The target is a tetratricopeptide repeat protein from Cyanophyceae, possibly just one domain of it. The binding site lies almost entirely on its helices, and the binder is a 125-residue nanobody, numbered sequentially along the chain.

Target sequence: IEDYNQAIRLDSNYALAYNNRGIARHDLGDLEAAIEDYNQAIRLDSNYAHAYYNRGIAYRQLGEKAKALDSFRQAATLYQQQGRTEDYQDARNRIRELQE

Starting nanobody: QVQLVESGGGLVQAGGSLRLACIASGRPKYIPASAWFRQAPGKEREFVAAIRWSSGSTYYGESVKGRFTISRDNAKNTVYLQMNRLKPEDTAVYFCAARLLAGGGVEVEEGYAFWGQGTQVTVSS

Backbone model:
Amino acid sequence: IEDYNQAIRLDSNYALAYNNRGIARHDLGDLEAAIEDYNQAIRLDSNYAHAYYNRGIAYRQLGEKAKALDSFRQAATLYQQQGRTEDYQDARNRIRELQE
Amino acid sequence: QVQLVESGGGLVQAGGSLRLACIASGRPKYIPASAWFRQAPGKEREFVAAIRWSSGSTYYGESVKGRFTISRDNAKNTVYLQMNRLKPEDTAVYFCAARLLAGGGVEVEEGYAFWGQGTQVTVSS
Repeated sequence: IEDYNQAIRLDSNYALAYNNRGIARHDLGDLEAAIEDYNQAIRLDSNYAHAYYNRGIAYRQLGEKAKALDSFRQAATLYQQQGRTEDYQDARNRIRELQE
Repeated sequence: QVQLVESGGGLVQAGGSLRLACIASGRPKYIPASAWFRQAPGKEREFVAAIRWSSGSTYYGESVKGRFTISRDNAKNTVYLQMNRLKPEDTAVYFCAARLLAGGGVEVEEGYAFWGQGTQVTVSS
């Protein structure tokens, strides 16, 4: 039973690990590789709101306004559902910024 | 492109005070979090303080808690670090950074996409 619980914890760390590698690639300016990692984090945990938010940032930097908007809206929905008020406000500010 | 420019560094006697400023310009206009990091010669860069735009929440490294205060002036796009009761071990280059990405803690360098050139603070004994 404990081995099973450890495997679940390791799977959760996989989504976090992909998001963190995506951040590192993003900071280096490799936006497409960062998006690949954010997408992998989302595939592993579709409720991992940070990956949607970060993907939105990458899409905006690439000039992909529609994809950025969609990503930020997905992040905002999840942040609100999860009670993450500061993160929700950050996502809404990104949406507002794109629509100006 | 966000540009960050630090000012306010210099030489000060132990027990003294300095106020650093970090002025932001360019794009993107909205910066969810700003922070100060510092690096002493031969050491890794360490977290000093951060402030979140939306809530005004502040975060401090253990070595500066109670002595340093981070604040912001939204009208001037400026983040300040008030450093009181300075010690020789506070001697370092201080960097301003702007965070755009989510995940991880505000105290980790990953996620801070924009950095200033740094300003030297030297505290003499």

All structures and binding effects here are computed, and only experiments could confirm them.

The first design makes the edit A102G in CDR3, where alanine rests against the target's H50 and Y53 and hydrogen-bonds through its backbone to N54. Predicted affinity is lower than for the parent sequence. No reliable pose emerges, but losing the methyl group probably costs packing and loosens the loop.

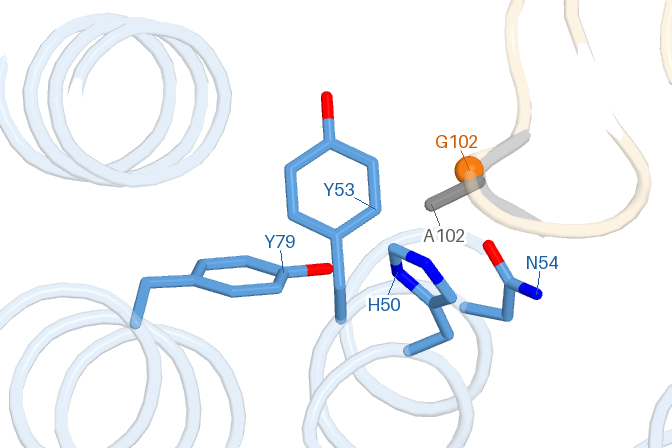
A102G near target H50, Y53 and N54, with the old side chain gray, the new one orange and target residues blue. Each close-up shows one of several predicted models, with close polar atoms joined by dashes; the text follows the consensus of the predictions, so the two can differ.

The next design pairs A102P, at the same spot, with V108D, whose valine has no stable contact with the target. Computed binding drops sharply, and the binding mode is uncertain. Proline lacks a backbone NH and restricts the loop, which could disturb the bond to target N54, though the aspartate may share the blame.

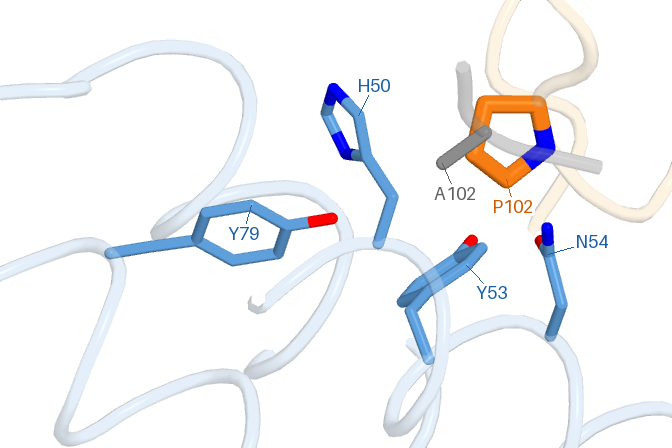
A102P, overlaid on the parent pose, beside target H50, Y53 and N54.

In CDR2, R52K comes with W53L. The arginine forms salt bridges to target E86, D87 and D90, while the tryptophan makes no consistent contact. The pair is predicted to destabilize the complex, and leaves the pose unresolved. Lysine keeps the charge but may not span those carboxylates as arginine does, although the edits cannot be separated.

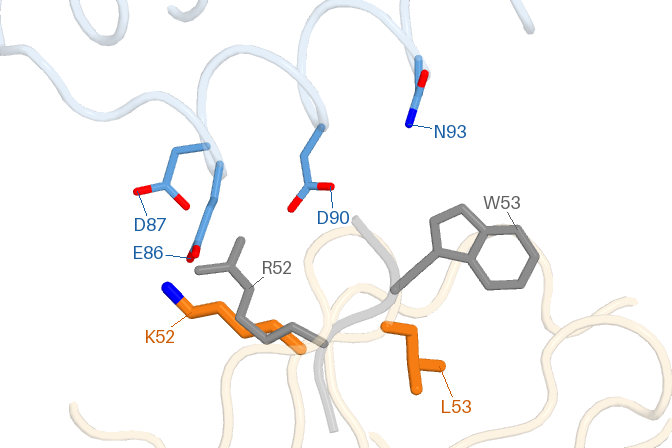
R52K and W53L with target E86, D87 and D90.

Y30H changes a CDR1 tyrosine that lies against target D90 and N93, hydrogen-bonding to D90 and, through its backbone, to R94. Predicted affinity is essentially unchanged. Histidine retains only the backbone bond, suggesting that the tyrosine's other contacts add little here.

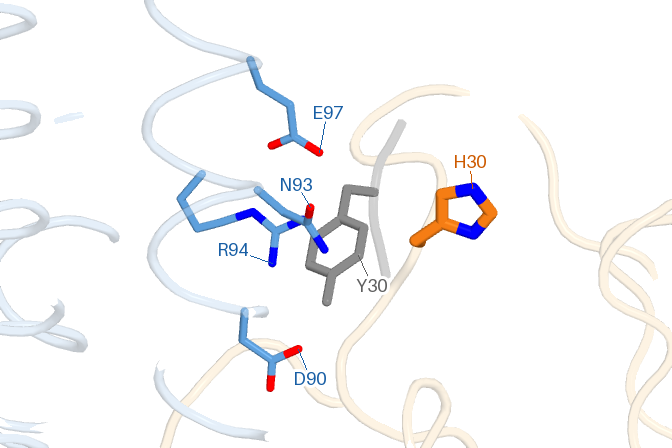
Y30H beside target D90, N93 and R94.

A102T puts a branched, polar residue in place of the alanine against target H50 and Y53. Computed binding goes down. Threonine keeps that packing and the backbone bond to N54, so the contacts don't explain the loss.

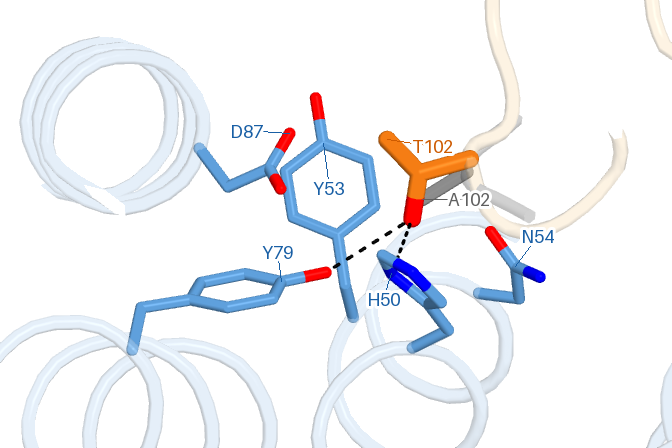
A102T among target H50, Y53 and N54.

Another design combines A102P with L100Y, replacing both that alanine and a CDR3 leucine that only grazes target Y53, I57, R60 and R94. Predicted affinity is much lower, with no dependable pose. Both proline designs fare badly, which casts suspicion on it without isolating it.

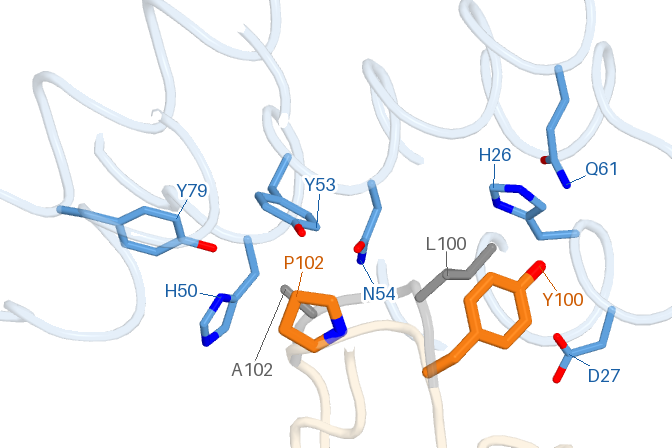
A102P and L100Y near target H26, D27, H50, Y53 and N54.

R52I is a lone edit to the arginine that pairs with target E86, D87 and D90. It is predicted to destabilize the complex severely. The model cannot settle on a pose, plausibly because isoleucine leaves those acids without a positive partner.

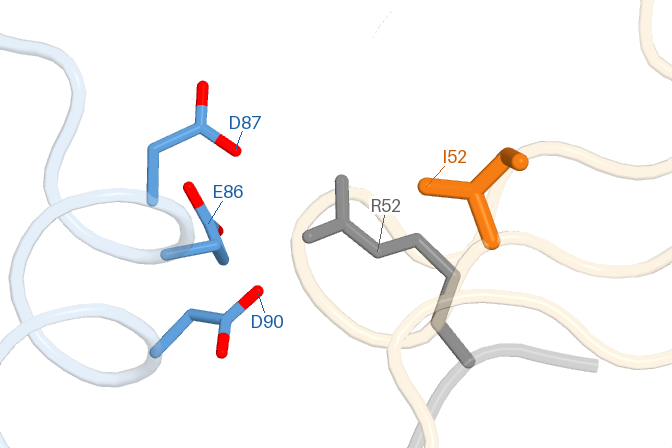
R52I facing target E86, D87 and D90.

L100K introduces a charge where leucine brushes target Y53, I57, R60 and R94. Computed binding falls steeply, and the placement is unclear. Lysine may be repelled by the two arginines and is a poor match for nonpolar I57.

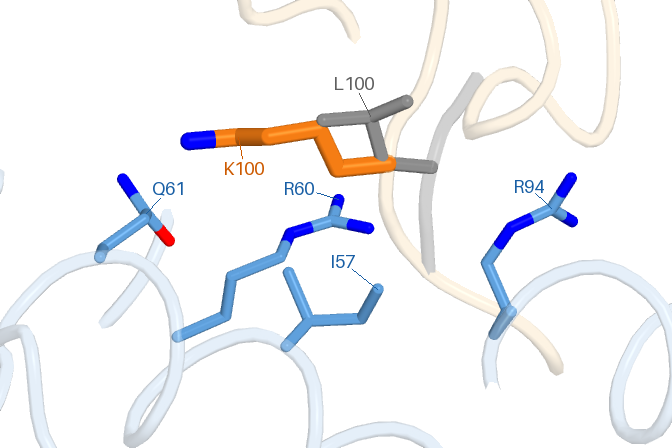
L100K near target I57, R60 and R94.

S55H alters a CDR2 serine that touches target E86 and hydrogen-bonds to it. Predicted affinity ends up far lower. Losing that bond may contribute, but without a trustworthy pose the cause stays open.

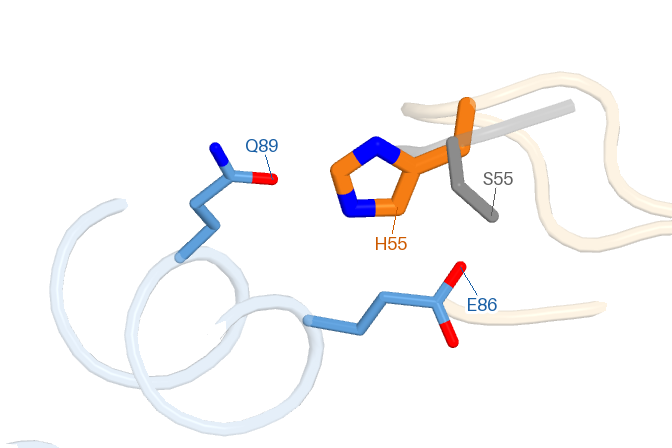
S55H, overlaid on the parent pose, next to target E86 and Q89.

With P32D, aspartate replaces a CDR1 proline resting on target D90. Computed binding goes down heavily, and no clear pose forms. Placing one carboxylate beside another is the likely problem.

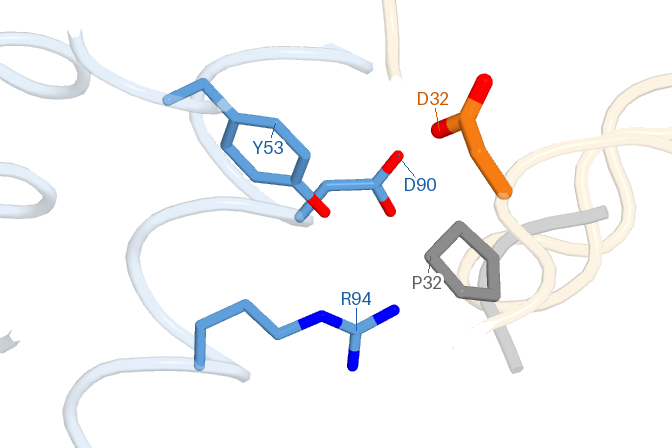
P32D near target Y53, D90 and R94.

R52H and S55H together replace the arginine bridging target E86, D87 and D90 and the serine bonded to E86. This is predicted to destabilize the complex greatly, leaving its geometry uncertain. Histidine is shorter than arginine and mostly neutral, so it probably cannot sustain the salt bridges, and S55H is already costly alone.

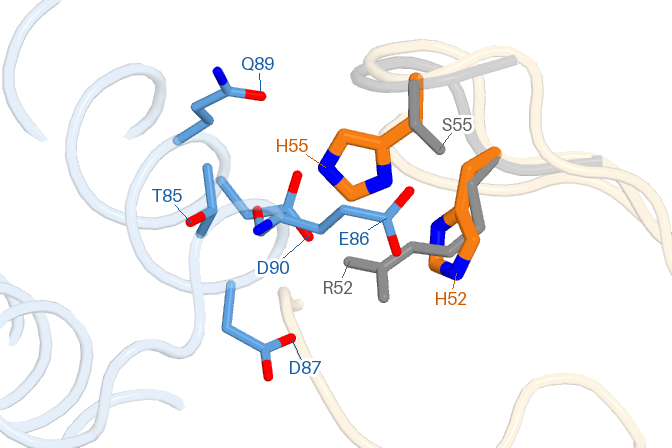
R52H and S55H, overlaid on the parent pose, by target E86, D87 and D90.

R52L tries leucine in place of the arginine at the same acidic cluster. Predicted affinity is far lower, with no convincing pose. As with isoleucine, a hydrocarbon seems unable to stand in for the charge.

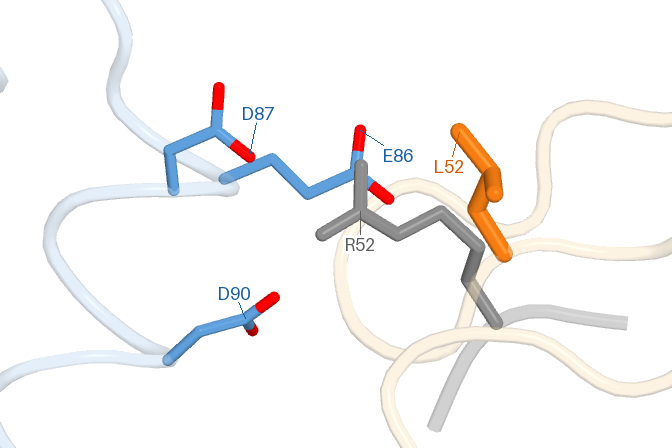
R52L opposite target E86, D87 and D90.

S55Y swaps the serine bonded to target E86 for tyrosine. Computed binding goes up, and this becomes the parent sequence. Tyrosine lies against target T85 and E86, with a backbone hydrogen bond to E86. Binder S54 gains a hydrogen bond to target D90 and binder Y30 a backbone bond to target E97, while binder R52 loses its salt bridge to E86. The broader ring may cover this helix in a way histidine cannot, so size alone is unlikely to explain the S55H result.

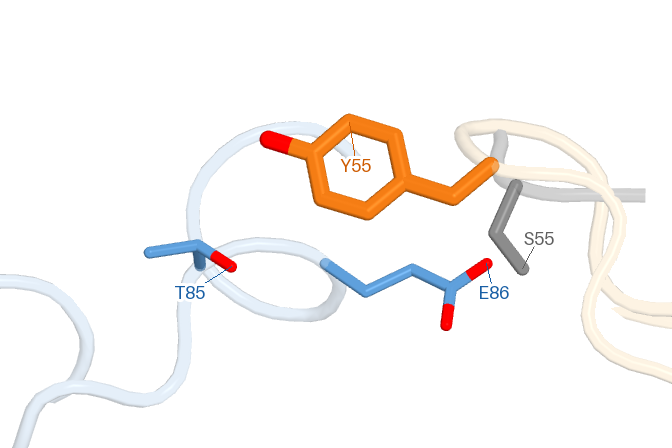
S55Y alongside target T85 and E86.

On this background, L100Y alone replaces the leucine skimming target Y53, I57, R60 and R94. Predicted affinity is lower. Tyrosine packs against I57, but CDR1 contacts change. Binder K29 gains a salt bridge to target E100, yet K29 and Y30 lose their backbone bonds to target E97, and binder P32 loses contact with target R94. Fitting the ring may come at CDR1's expense.

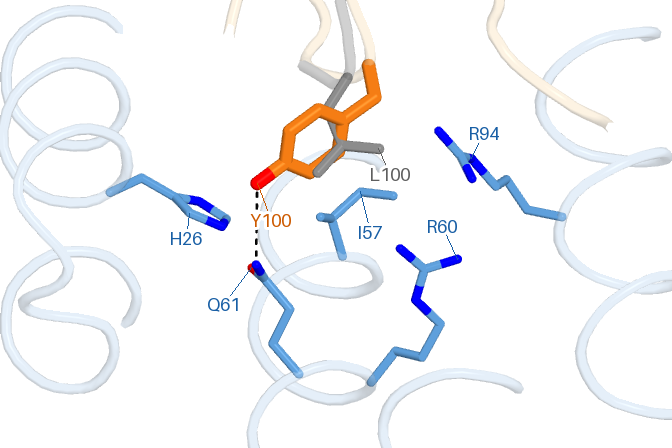
L100Y near target H26, I57, R60 and R94.

A102G is then applied to the S55Y parent sequence, removing the methyl that meets target H50 and Y53. Computed binding goes down. Glycine keeps the backbone bond to target N54 but loses the packing, and binder Y30 loses its backbone bond to target E97. The methyl appears to fill useful space.

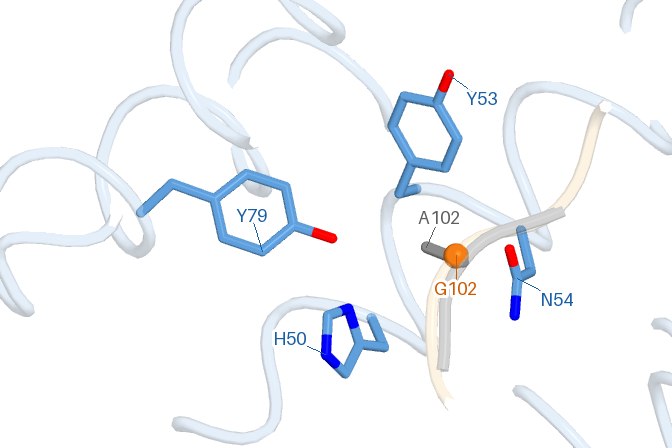
A102G in the S55Y background, with target H50, Y53 and N54.

G104Y adds a ring at a CDR3 glycine with no lasting target contact. The edit is predicted to stabilize the complex strongly and joins S55Y in the parent sequence. Tyrosine settles against target N20 and I23. Covering this extra surface apparently outweighs the loss of binder G111's backbone bond to target D27.

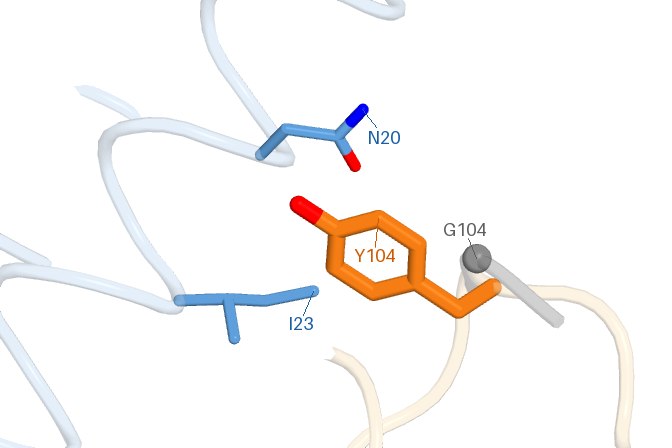
G104Y beside target N20 and I23.

P32I and L100Y are made together. In the current parent sequence, the proline lightly touches target Y53, D90 and R94, and the leucine Y53, I57 and R94. Predicted affinity is higher, and both edits are kept. Isoleucine rests on target D90, while tyrosine packs against target H26 and I57 and hydrogen-bonds to D27. Binder Y30 trades target D90 and N93 for packing on I57 and a hydrogen bond to R60, and binder G56 gains a backbone bond to target E86. Since L100Y was unfavorable earlier, P32I or G104Y may help accommodate it, but neither new edit can be credited alone.

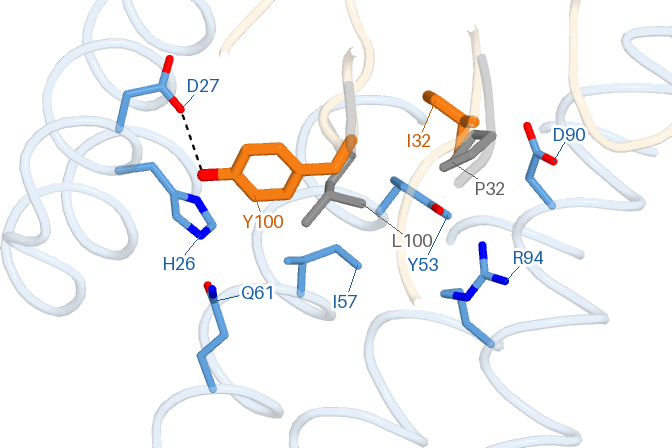
P32I and L100Y with target H26, D27, I57 and D90.

The best design overall carries P32I, S55Y, L100Y and G104Y. Its predicted affinity is far higher than the starting nanobody's, and its interface is modelled with confidence.

Final nanobody: QVQLVESGGGLVQAGGSLRLACIASGRPKYIIASAWFRQAPGKEREFVAAIRWSYGSTYYGESVKGRFTISRDNAKNTVYLQMNRLKPEDTAVYFCAARYLAGYGVEVEEGYAFWGQGTQVTVSS

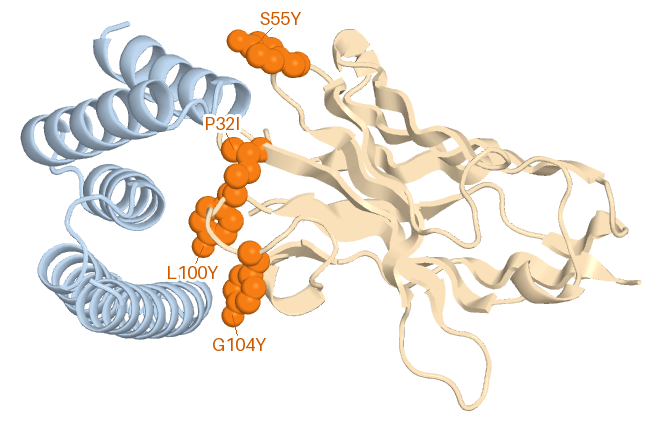
The final complex, with the target pale blue, the binder pale orange and the changed side chains as orange spheres.

For this target, the predictions favor arginine at binder position 52, facing the acidic cluster of E86, D87 and D90, with binder S54, G56 and S57 supplying hydrogen bonds around it. They favor tyrosine at 55, over target T85 and E86, and at 104, over target N20 and I23. Between these patches, binder L101, never varied, lies against target I23, H26, N54 and I57. Position 102 does best as alanine, which touches target H50 and leaves its backbone free to bond to N19 and N54. Tyrosine at 100 is favored only in the company of I32 and Y104, while position 30 tolerated histidine in the starting pose.

The predictions argue against nonpolar replacements for R52, histidine at 55, aspartate at 32 beside the target's acids, and lysine at 100 near its arginines. At 102 they disfavor glycine, threonine and probably proline.